Engineer: Which surface of the target does this binder cover? The target is a bacterial response regulator receiver protein, and the binder is a 64-residue minibinder.

Target: MSSVLIVENNDFFRRSFKEILKMYIPSLSVYESVDGSDVLAKIEQTSPDMVFMDIRLPGKNGLDLTREIKGHHPNLVISVFTSYDLPEYRKIAEEYGADHFVLKDALSGAEIAAMVKAVIEKKKRMAPVVNRKRATFVVQASIN

Starting binder: DKLKELLKLMFKDLSGYVLSPKQKEKLKEEEKKLYEKIKKGEITSADELFNIYKAMKKAFKKGN

Modelled complex:
């Protein structure tokens, strides 16, 4: 069963994002974390294929969470989402192991769903040759 | 239903911006219009609301 975890404090963005993903990928299980406090536990409970991580969370920095998660789950795909394109955030996200850095307003719902489909398809086709240091910071994540 | 609930969350978020009294009245008017469109089946997906939300955020930033 393919699944994602959305870590996002904004109720509208989080719930609309969930509904958009389920519309494009009806078989997808979508889990939520409002404030990031339970993210490690939910990762262990649900084994998501992908995490969407907002930087600004109450009580925790989503970039610090990304680093912490990658320390425990180095192959888990983490896409960092933000409302602001600050160059230092982009550098830190890459440094901390994020697989994607995306502006919330830059992608359509269809494009977000395509990111999820690509991650799922890659996992289904193969046991890829694992290059743990080869995180592709795709051109799309940098077009801001 | 889900779309009506999403609409309420959308306008709760938009109401958090610093808005003039005229902008606040316009926001209330837009919410009513979108609610009626959902009721009539003219808006049928979360994707449509998300696109409207992005457009409204952009307009309010410029209106400041």
């Amino acid at each position: 069963m393919s699944s994602v975890l959305i870590v996002e404090n904004n109720d509208f963005f989080r719930r609309s994002f969930k509904e958009i993903l389920k519309m494009y990928i009806p078989s997808l299980s979508v889990y939520e974390s409002v404030d990031g406090s339970d993210v490690l536990a939910k990762i262990e409970q649900t084994s998501p294929d992908m995490v969407f991580m907002d930087i600004r969370l109450p009580g925790k920095n989503g970039l610090d969470l990304t680093r912490e998660i990658k320390g425990h789950h180095p192959n888990l795909v983490i896409s960092v989402f933000t409302s602001y394109d600050l160059p230092e955030y982009r550098k830190i996200a890459e440094e901390y192991g994020a697989d994607h850095f995306v502006l919330k307003d830059a992608l359509s719902g269809a494009e977000i769903a395509a990111m999820v489909k690509a991650v799922i398809e890659k996992k289904k086709r193969m046991a890829p040759v694992v290059n743990r240091k080869r995180a592709t910071f795709v051109v799309q994540a940098s077009i801001n | 239903d889900k779309l009506k609930e999403l609409l309420k969350l959308m306008f709760k978020d938009l109401s958090g911006y610093v808005l003039s009294p005229k902008q606040k009245e316009k926001l209330k008017e837009e919410e009513k219009k979108l609610y009626e469109k959902i009721k009539k089946g003219e808006i049928t997906s979360a994707d449509e609301l998300f696109n409207i939300y992005k457009a409204m955020k952009k307009a309010f930033k410029k209106g400041n």

Analyst: The binder's first and third helices cover a largely helical face of the target, with hydrophobic Phe12, Phe13, Ile20 and Met23 alongside charged Arg15, Glu19 and Asp105. Every structure and binding effect here is a prediction, not a measurement. Each variant is compared with the working design, the best binder so far.

Engineer: Binder Leu6 rests against target Arg15 and Ser16, and binder Phe50 against target Phe13 and Ile20. Is Leu6Met with Phe50Tyr better, worse or the same for binding?

Analyst: Worse, by prediction. Tyr50 adds contact with target Phe12 and a hydrogen bond to the target's Lys104 backbone. Met6 trades target Arg15 for Glu19, against which binder Lys2 stops packing. That rearrangement, or burying a hydroxyl, may outweigh the new bond.

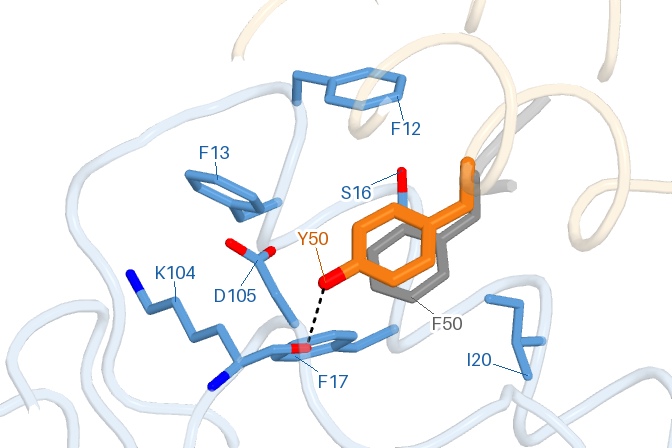
Phe50Tyr near target Phe13, Ile20 and Lys104, with the old side chain gray, the new one orange and target residues blue. Each close-up shows one of several predicted models, with close polar atoms joined by dashes; the description keeps to bonds found in a majority of the models.

Engineer: Binder Asp47 touches target Met23 and hydrogen-bonds to Tyr24. Binder Tyr53 contacts target Phe12, while binder Lys54 meets target Asp105 and bonds to the Leu107 backbone. Tell me what Asp47Gln, Tyr53Phe and Lys54Asp do to affinity.

Analyst: They lower predicted affinity sharply. No reliable bound arrangement emerges, so explanations are only inferences. Lys54Asp could put like charges together and forfeit the backbone bond.

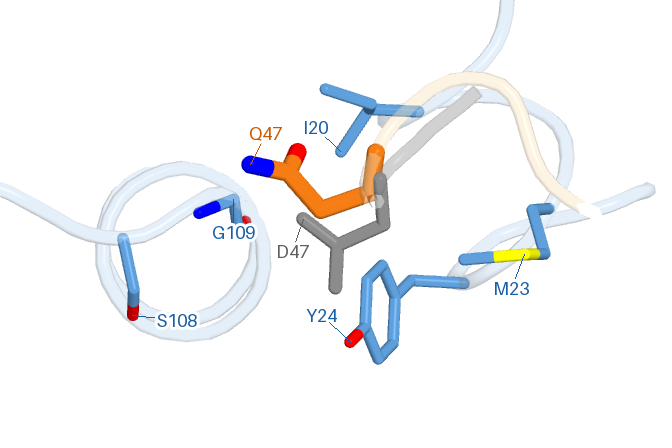
Asp47Gln overlaid on the earlier pose, near target Met23 and Tyr24.

Engineer: Binder Met10 lies against target Phe12, and binder Asp13 hydrogen-bonds to target Asn10. Is the effect of Met10Asp with Asp13His positive, negative or null?

Analyst: Strongly negative in the model, with the binder's placement uncertain. A carboxylate is probably a poor substitute for methionine against an aromatic ring, and histidine may not preserve the hydrogen bond.

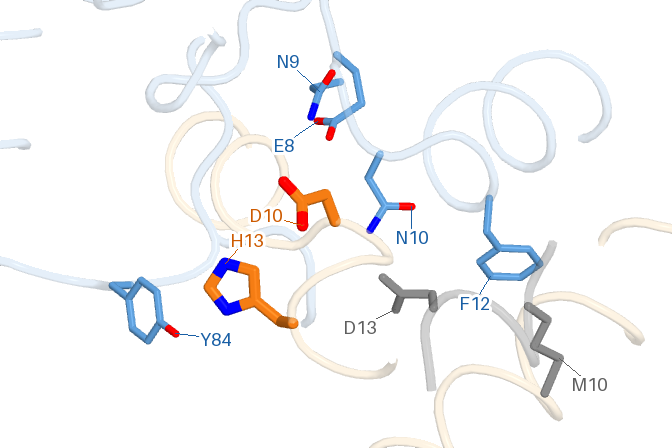
Met10Asp and Asp13His overlaid on the earlier pose, near target Asn10 and Phe12.

Engineer: Binder Ala46 grazes target Ser16, Glu19 and Ile20, while binder Leu49 brushes the target Phe12 that Met10 contacts. What happens with Met10Arg, Ala46Tyr and Leu49Lys?

Analyst: Predicted affinity falls steeply, and the complex is poorly defined. Two charges replace greasy neighbours of target Phe12, and tyrosine may be too big for alanine's space.

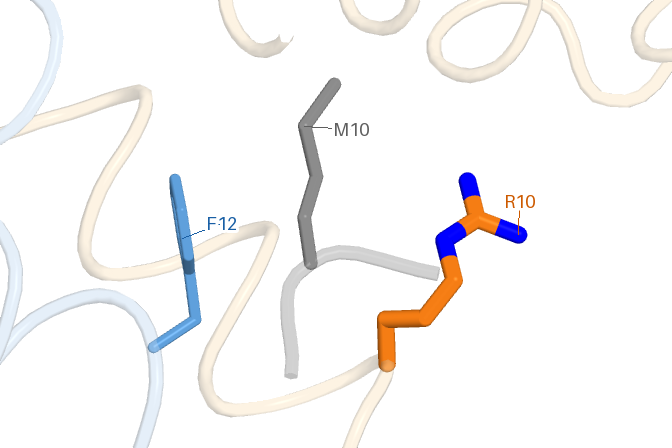
Met10Arg overlaid on the earlier pose, beside target Phe12.

Engineer: Binder Leu9 spans target Asp11, Phe12 and Arg15. Would you expect Leu9Ala, Asp13Asn and Ala46Leu to help engagement?

Analyst: No, they should hinder it badly, and the model settles on no placement. Alanine probably cannot reach all three of leucine's partners, though the other swaps may contribute.

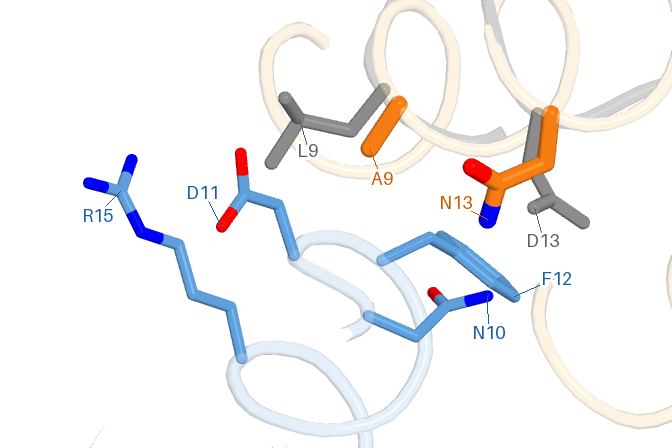
Leu9Ala and Asp13Asn overlaid on the earlier pose, near target Asn10, Phe12 and Arg15.

Engineer: Binder Glu5 forms a salt bridge with target Arg15, which Leu9 also touches. Assess whether Glu5Ile with Leu9Val gains or loses affinity.

Analyst: It is likely to lose a great deal, with no dependable pose. Isoleucine cannot make the salt bridge, and both replacements branch near the backbone, which suits helices less well.

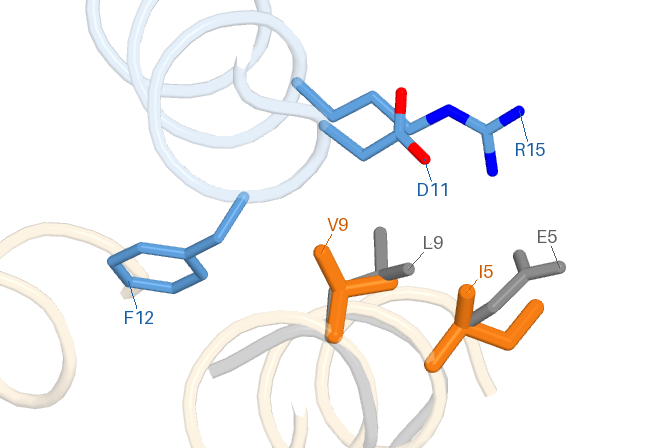
Leu9Val and Glu5Ile overlaid on the earlier pose, near target Asp11, Phe12 and Arg15.

Engineer: Glu5Ala and Leu6Tyr also replace two neighbours of target Arg15. Is that variant better, worse or the same?

Analyst: Far worse, as modelled, and its docking is uncertain. The arginine loses its acidic partner, while a ring may crowd the space leucine fills.

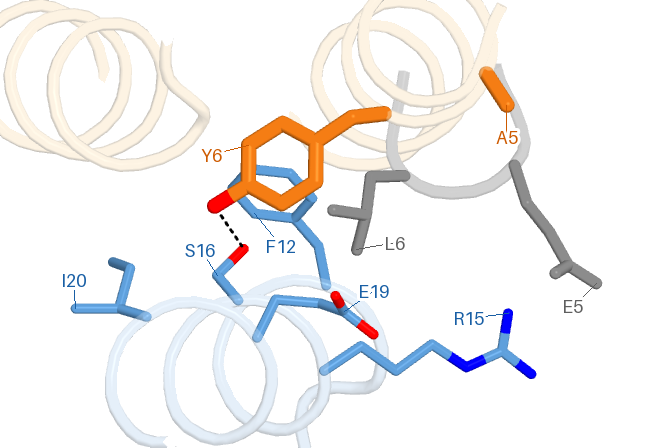
Leu6Tyr and Glu5Ala near target Arg15, Ser16 and Glu19.

Engineer: Tell me what Leu9Ile and Asp13Gln do, at the contacts with target Asn10, Asp11, Phe12 and Arg15.

Analyst: They cut predicted affinity heavily, leaving no trustworthy pose. Isoleucine keeps leucine's size but changes its shape, and glutamine is longer than aspartate and uncharged. Either difference could matter.

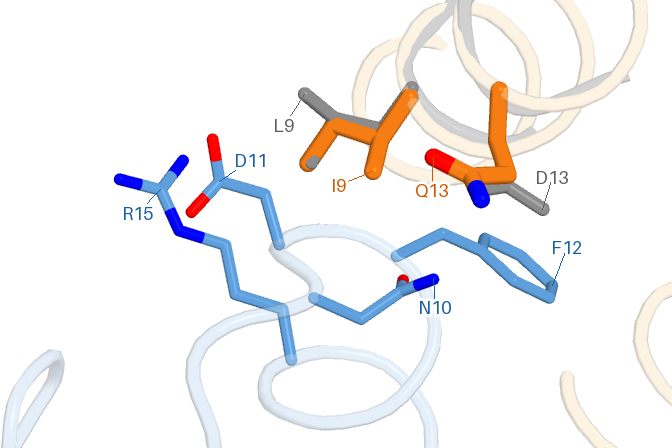
Leu9Ile and Asp13Gln overlaid on the earlier pose, near target Asn10, Asp11 and Phe12.

Engineer: Leu6Phe and Phe50Trp enlarge the side chains facing target Ser16 and Ile20, respectively. Is the effect positive, negative or null?

Analyst: The computed effect is very negative, without a credible bound structure. Both stay hydrophobic, so bulk or shape is the likelier problem.

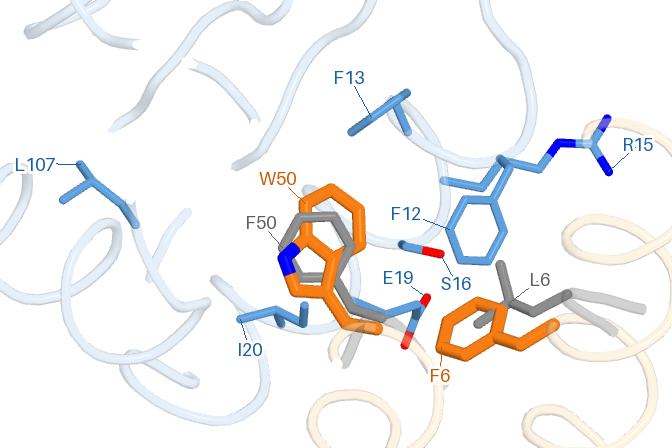
Phe50Trp and Leu6Phe near target Phe13, Ser16 and Ile20.

Engineer: What happens with Glu5Gln, Asp13Asn and Phe50Leu, where the old residues meet target Arg15, Asn10 and the Phe13–Ile20 patch?

Analyst: Modelled affinity drops sharply, and the binding position is unresolved. These look conservative, but together they remove two charges and an aromatic ring, perhaps loosening both helices.

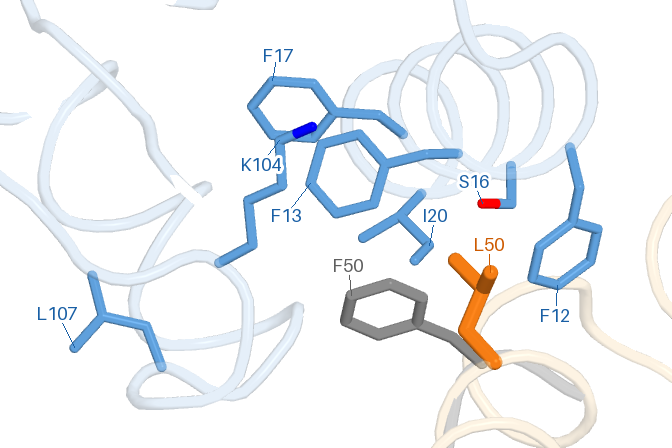
Phe50Leu overlaid on the earlier pose, near target Phe13 and Ile20.

Engineer: Would you expect Asp13Leu and Ala46Leu to help? The aspartate bonds to target Asn10, and the alanine skims target Ser16, Glu19 and Ile20.

Analyst: No, they should greatly hinder engagement. No convincing pose remains. Leucine's side chain cannot hydrogen-bond at position 13 and may be too large at 46.

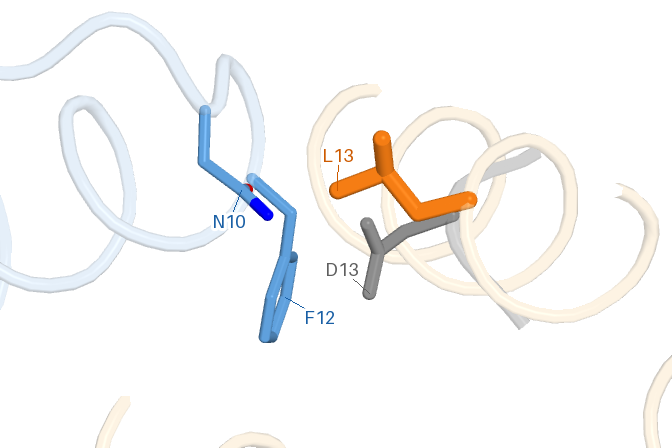
Asp13Leu overlaid on the earlier pose, near target Asn10 and Phe12.

Engineer: Assess Asp13Asn with Ala46Glu, at those same two contacts.

Analyst: A large loss of affinity is likely, with the arrangement again in doubt. Glu46 could repel target Glu19. Asparagine can still hydrogen-bond, but every variant carrying it fares poorly, so aspartate's charge may matter too.

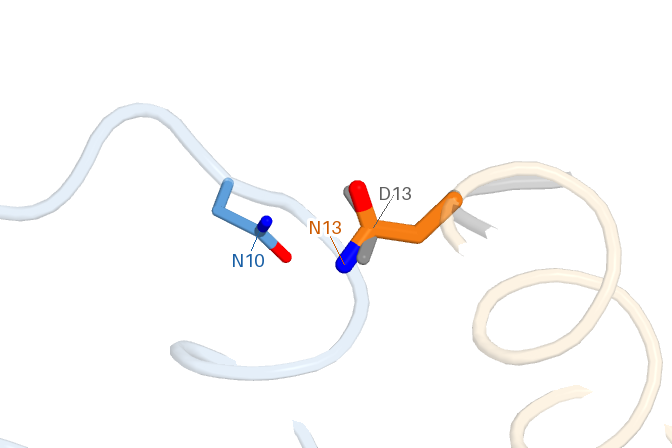
Asp13Asn overlaid on the earlier pose, beside target Asn10.

Engineer: Leu6Phe, Asp47Asn and Tyr53Phe alter the contacts with target Ser16, Tyr24 and Phe12, respectively. Better, worse or the same?

Analyst: Much worse in the prediction, with no firm placement. Crowding at position 6 or a weaker hydrogen bond from the neutral Asn47 could be responsible, but the effects cannot be separated.

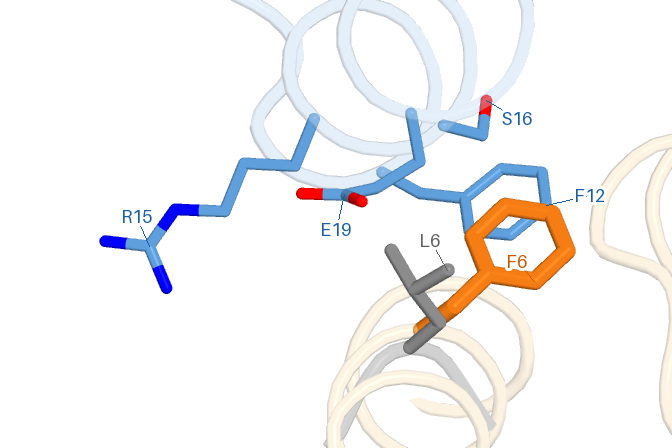
Leu6Phe overlaid on the earlier pose, near target Arg15, Ser16 and Glu19.

Engineer: Tell me what Glu5Met, Leu6Asn and Asp13Thr do, replacing partners of target Arg15, Ser16 and Asn10.

Analyst: They lower expected affinity severely, and no pose is reliable. Plausibly the first helix loses its salt bridge, some nonpolar packing and its hydrogen-bond geometry at once.

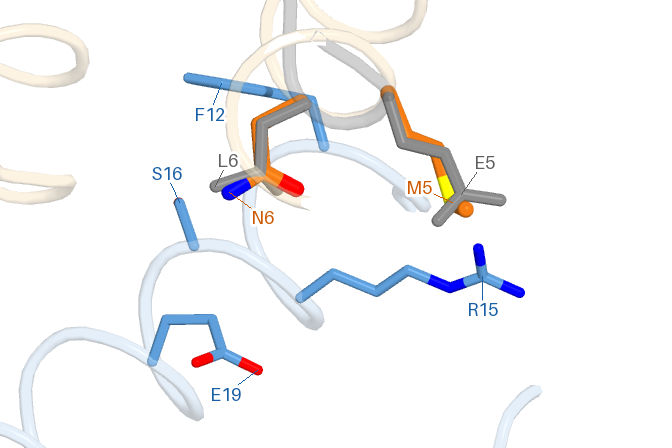
Leu6Asn and Glu5Met overlaid on the earlier pose, near target Arg15 and Ser16.

Engineer: Take Leu6Trp, Asp13Gln and Asp47Tyr. The leucine leans on target Arg15 and Ser16, and the aspartates bond to target Asn10 and Tyr24. Positive, negative or null?

Analyst: Heavily negative by prediction, with the complex ill defined. Two large rings may not fit, and both acidic hydrogen-bond acceptors disappear.

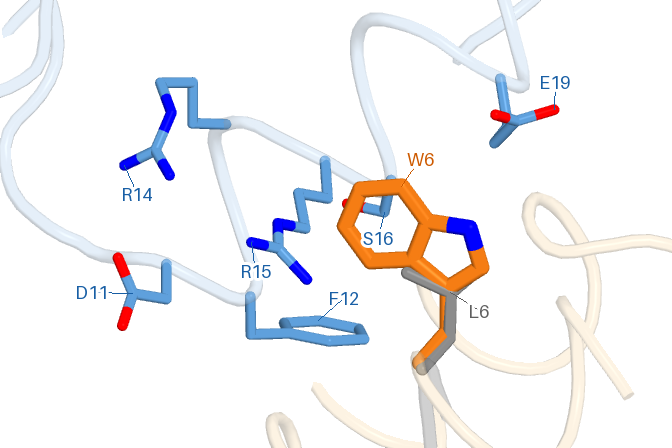
Leu6Trp overlaid on the earlier pose, near target Arg15, Ser16 and Glu19.

Engineer: Binder Asp47 meets target Met23 and Tyr24, and Tyr53 meets target Phe12, while binder Asn51 has no stable partner. What happens with Asp47Glu, Asn51Asp and Tyr53Asn?

Analyst: Predicted affinity rises, and all three swaps enter the working design. Glu47 keeps the old contacts, reaches target Ile20 and Gly109, and adds a hydrogen bond to the target's Ala110 backbone. Asn53 still touches target Phe12, binder Leu49 now packs there too, and Asp51 makes no lasting contact. Extra reach with the charge retained is a plausible reason, though no variant isolates Glu47.

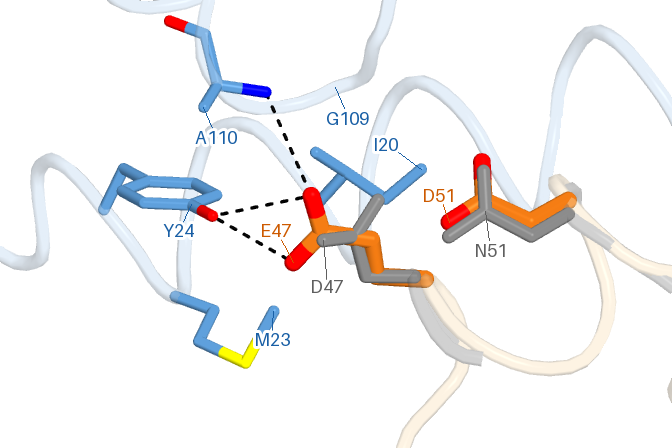
Asp47Glu and Asn51Asp with target Ile20, Met23, Tyr24, Gly109 and Ala110.

Engineer: Neither binder Tyr17 nor Lys57 contacts the target consistently. Would you expect Tyr17Arg and Lys57Ile to help?

Analyst: Yes, they should help, and both join the working design. Arg17 only brushes target Asn10, and Ile57 has no regular partner, so their contacts do not explain the predicted gain.

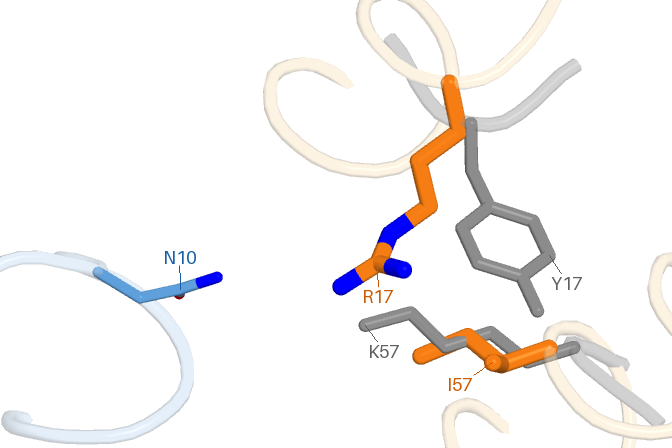
Tyr17Arg and Lys57Ile, with target Asn10.

Engineer: Binder Ala46 now sits against target Glu19, and Leu49 against target Phe12. Assess Ala46Tyr with Leu49Met.

Analyst: It is likely to lose much affinity. Both replacements keep the same partners, so the contacts offer no explanation. Every variant enlarging Ala46 fares badly, which suggests limited room, although each carries other swaps.

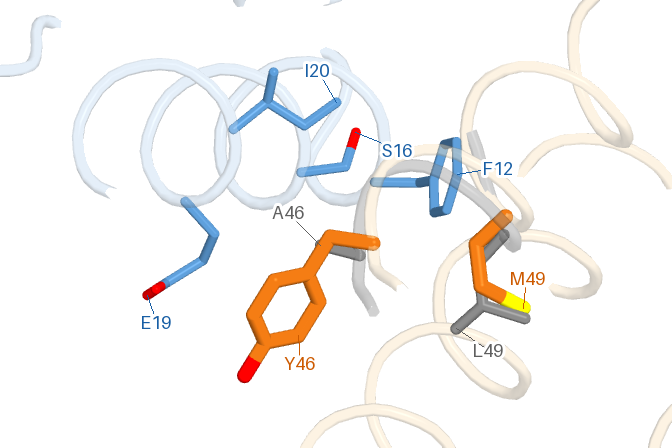
Ala46Tyr and Leu49Met near target Phe12 and Glu19.

Engineer: Binder Ser45, in a loop, grazes target Met23, and binder Glu48 has no steady partner. Is Ser45Thr with Glu48Gln better, worse or the same?

Analyst: About the same in the model, so the working design stays. Thr45 packs against target Met23, perhaps through its added methyl, while Gln48 stays out of regular contact. The extra packing brings no evident benefit.

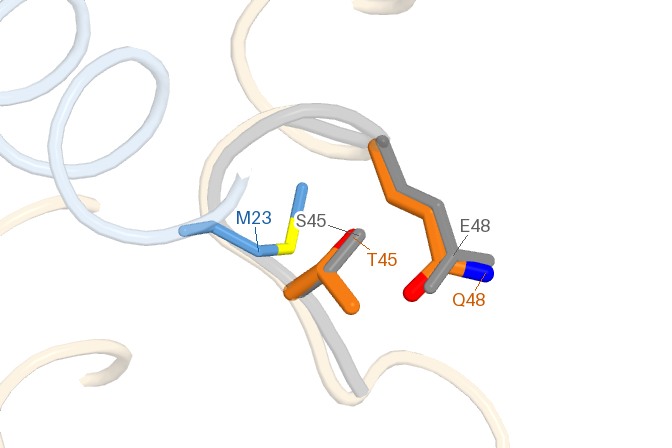
Ser45Thr and Glu48Gln, with target Met23.

Engineer: Which design comes out best overall?

Analyst: The one carrying Tyr17Arg, Asp47Glu, Asn51Asp, Tyr53Asn and Lys57Ile. It is predicted to bind far better than the start, with a confidently modelled interface.

Final binder: DKLKELLKLMFKDLSGRVLSPKQKEKLKEEEKKLYEKIKKGEITSAEELFDINKAMIKAFKKGN

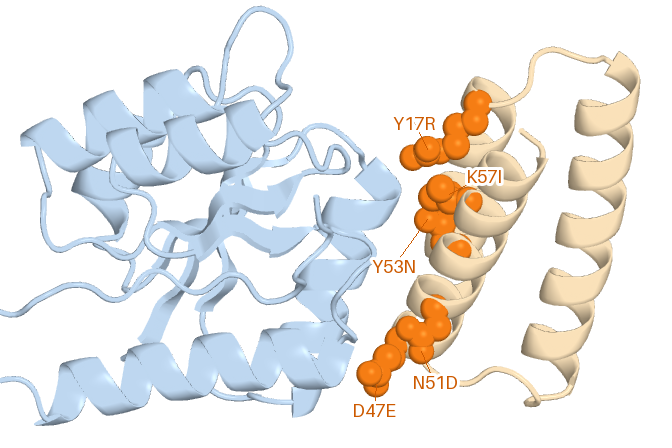
The whole final complex, with the target pale blue, the binder pale orange and side chains changed from the start as orange spheres.

Engineer: What does this target want from a binder?

Analyst: The predictions favor nonpolar packing bordered by well-placed charges. On the binder, Leu9, Met10 and Leu49 surround target Phe12, Leu6 covers target Arg15 and Ser16, and Phe50 fits against target Phe13, Ile20 and Ile112. Position 53 also touches target Phe12 but need not be aromatic.

Among polar contacts, they favor binder Lys2 opposite target Glu19, Glu5 opposite target Arg15, and Asp13 bonded to target Asn10. Binder Glu47 reaches target Tyr24 and the Ala110 backbone. Binder Lys54 bonds to the target's Leu107 backbone beside Asp105, which forms a salt bridge with binder Lys61 in the final model.

They argue against rings at binder position 6, shorter or differently branched residues at 9, charge at 10, bulk at 46, replacing Phe50, and removing the acids at 5, 13 or 47. Because every swap comes with others, these preferences are inferred from combinations.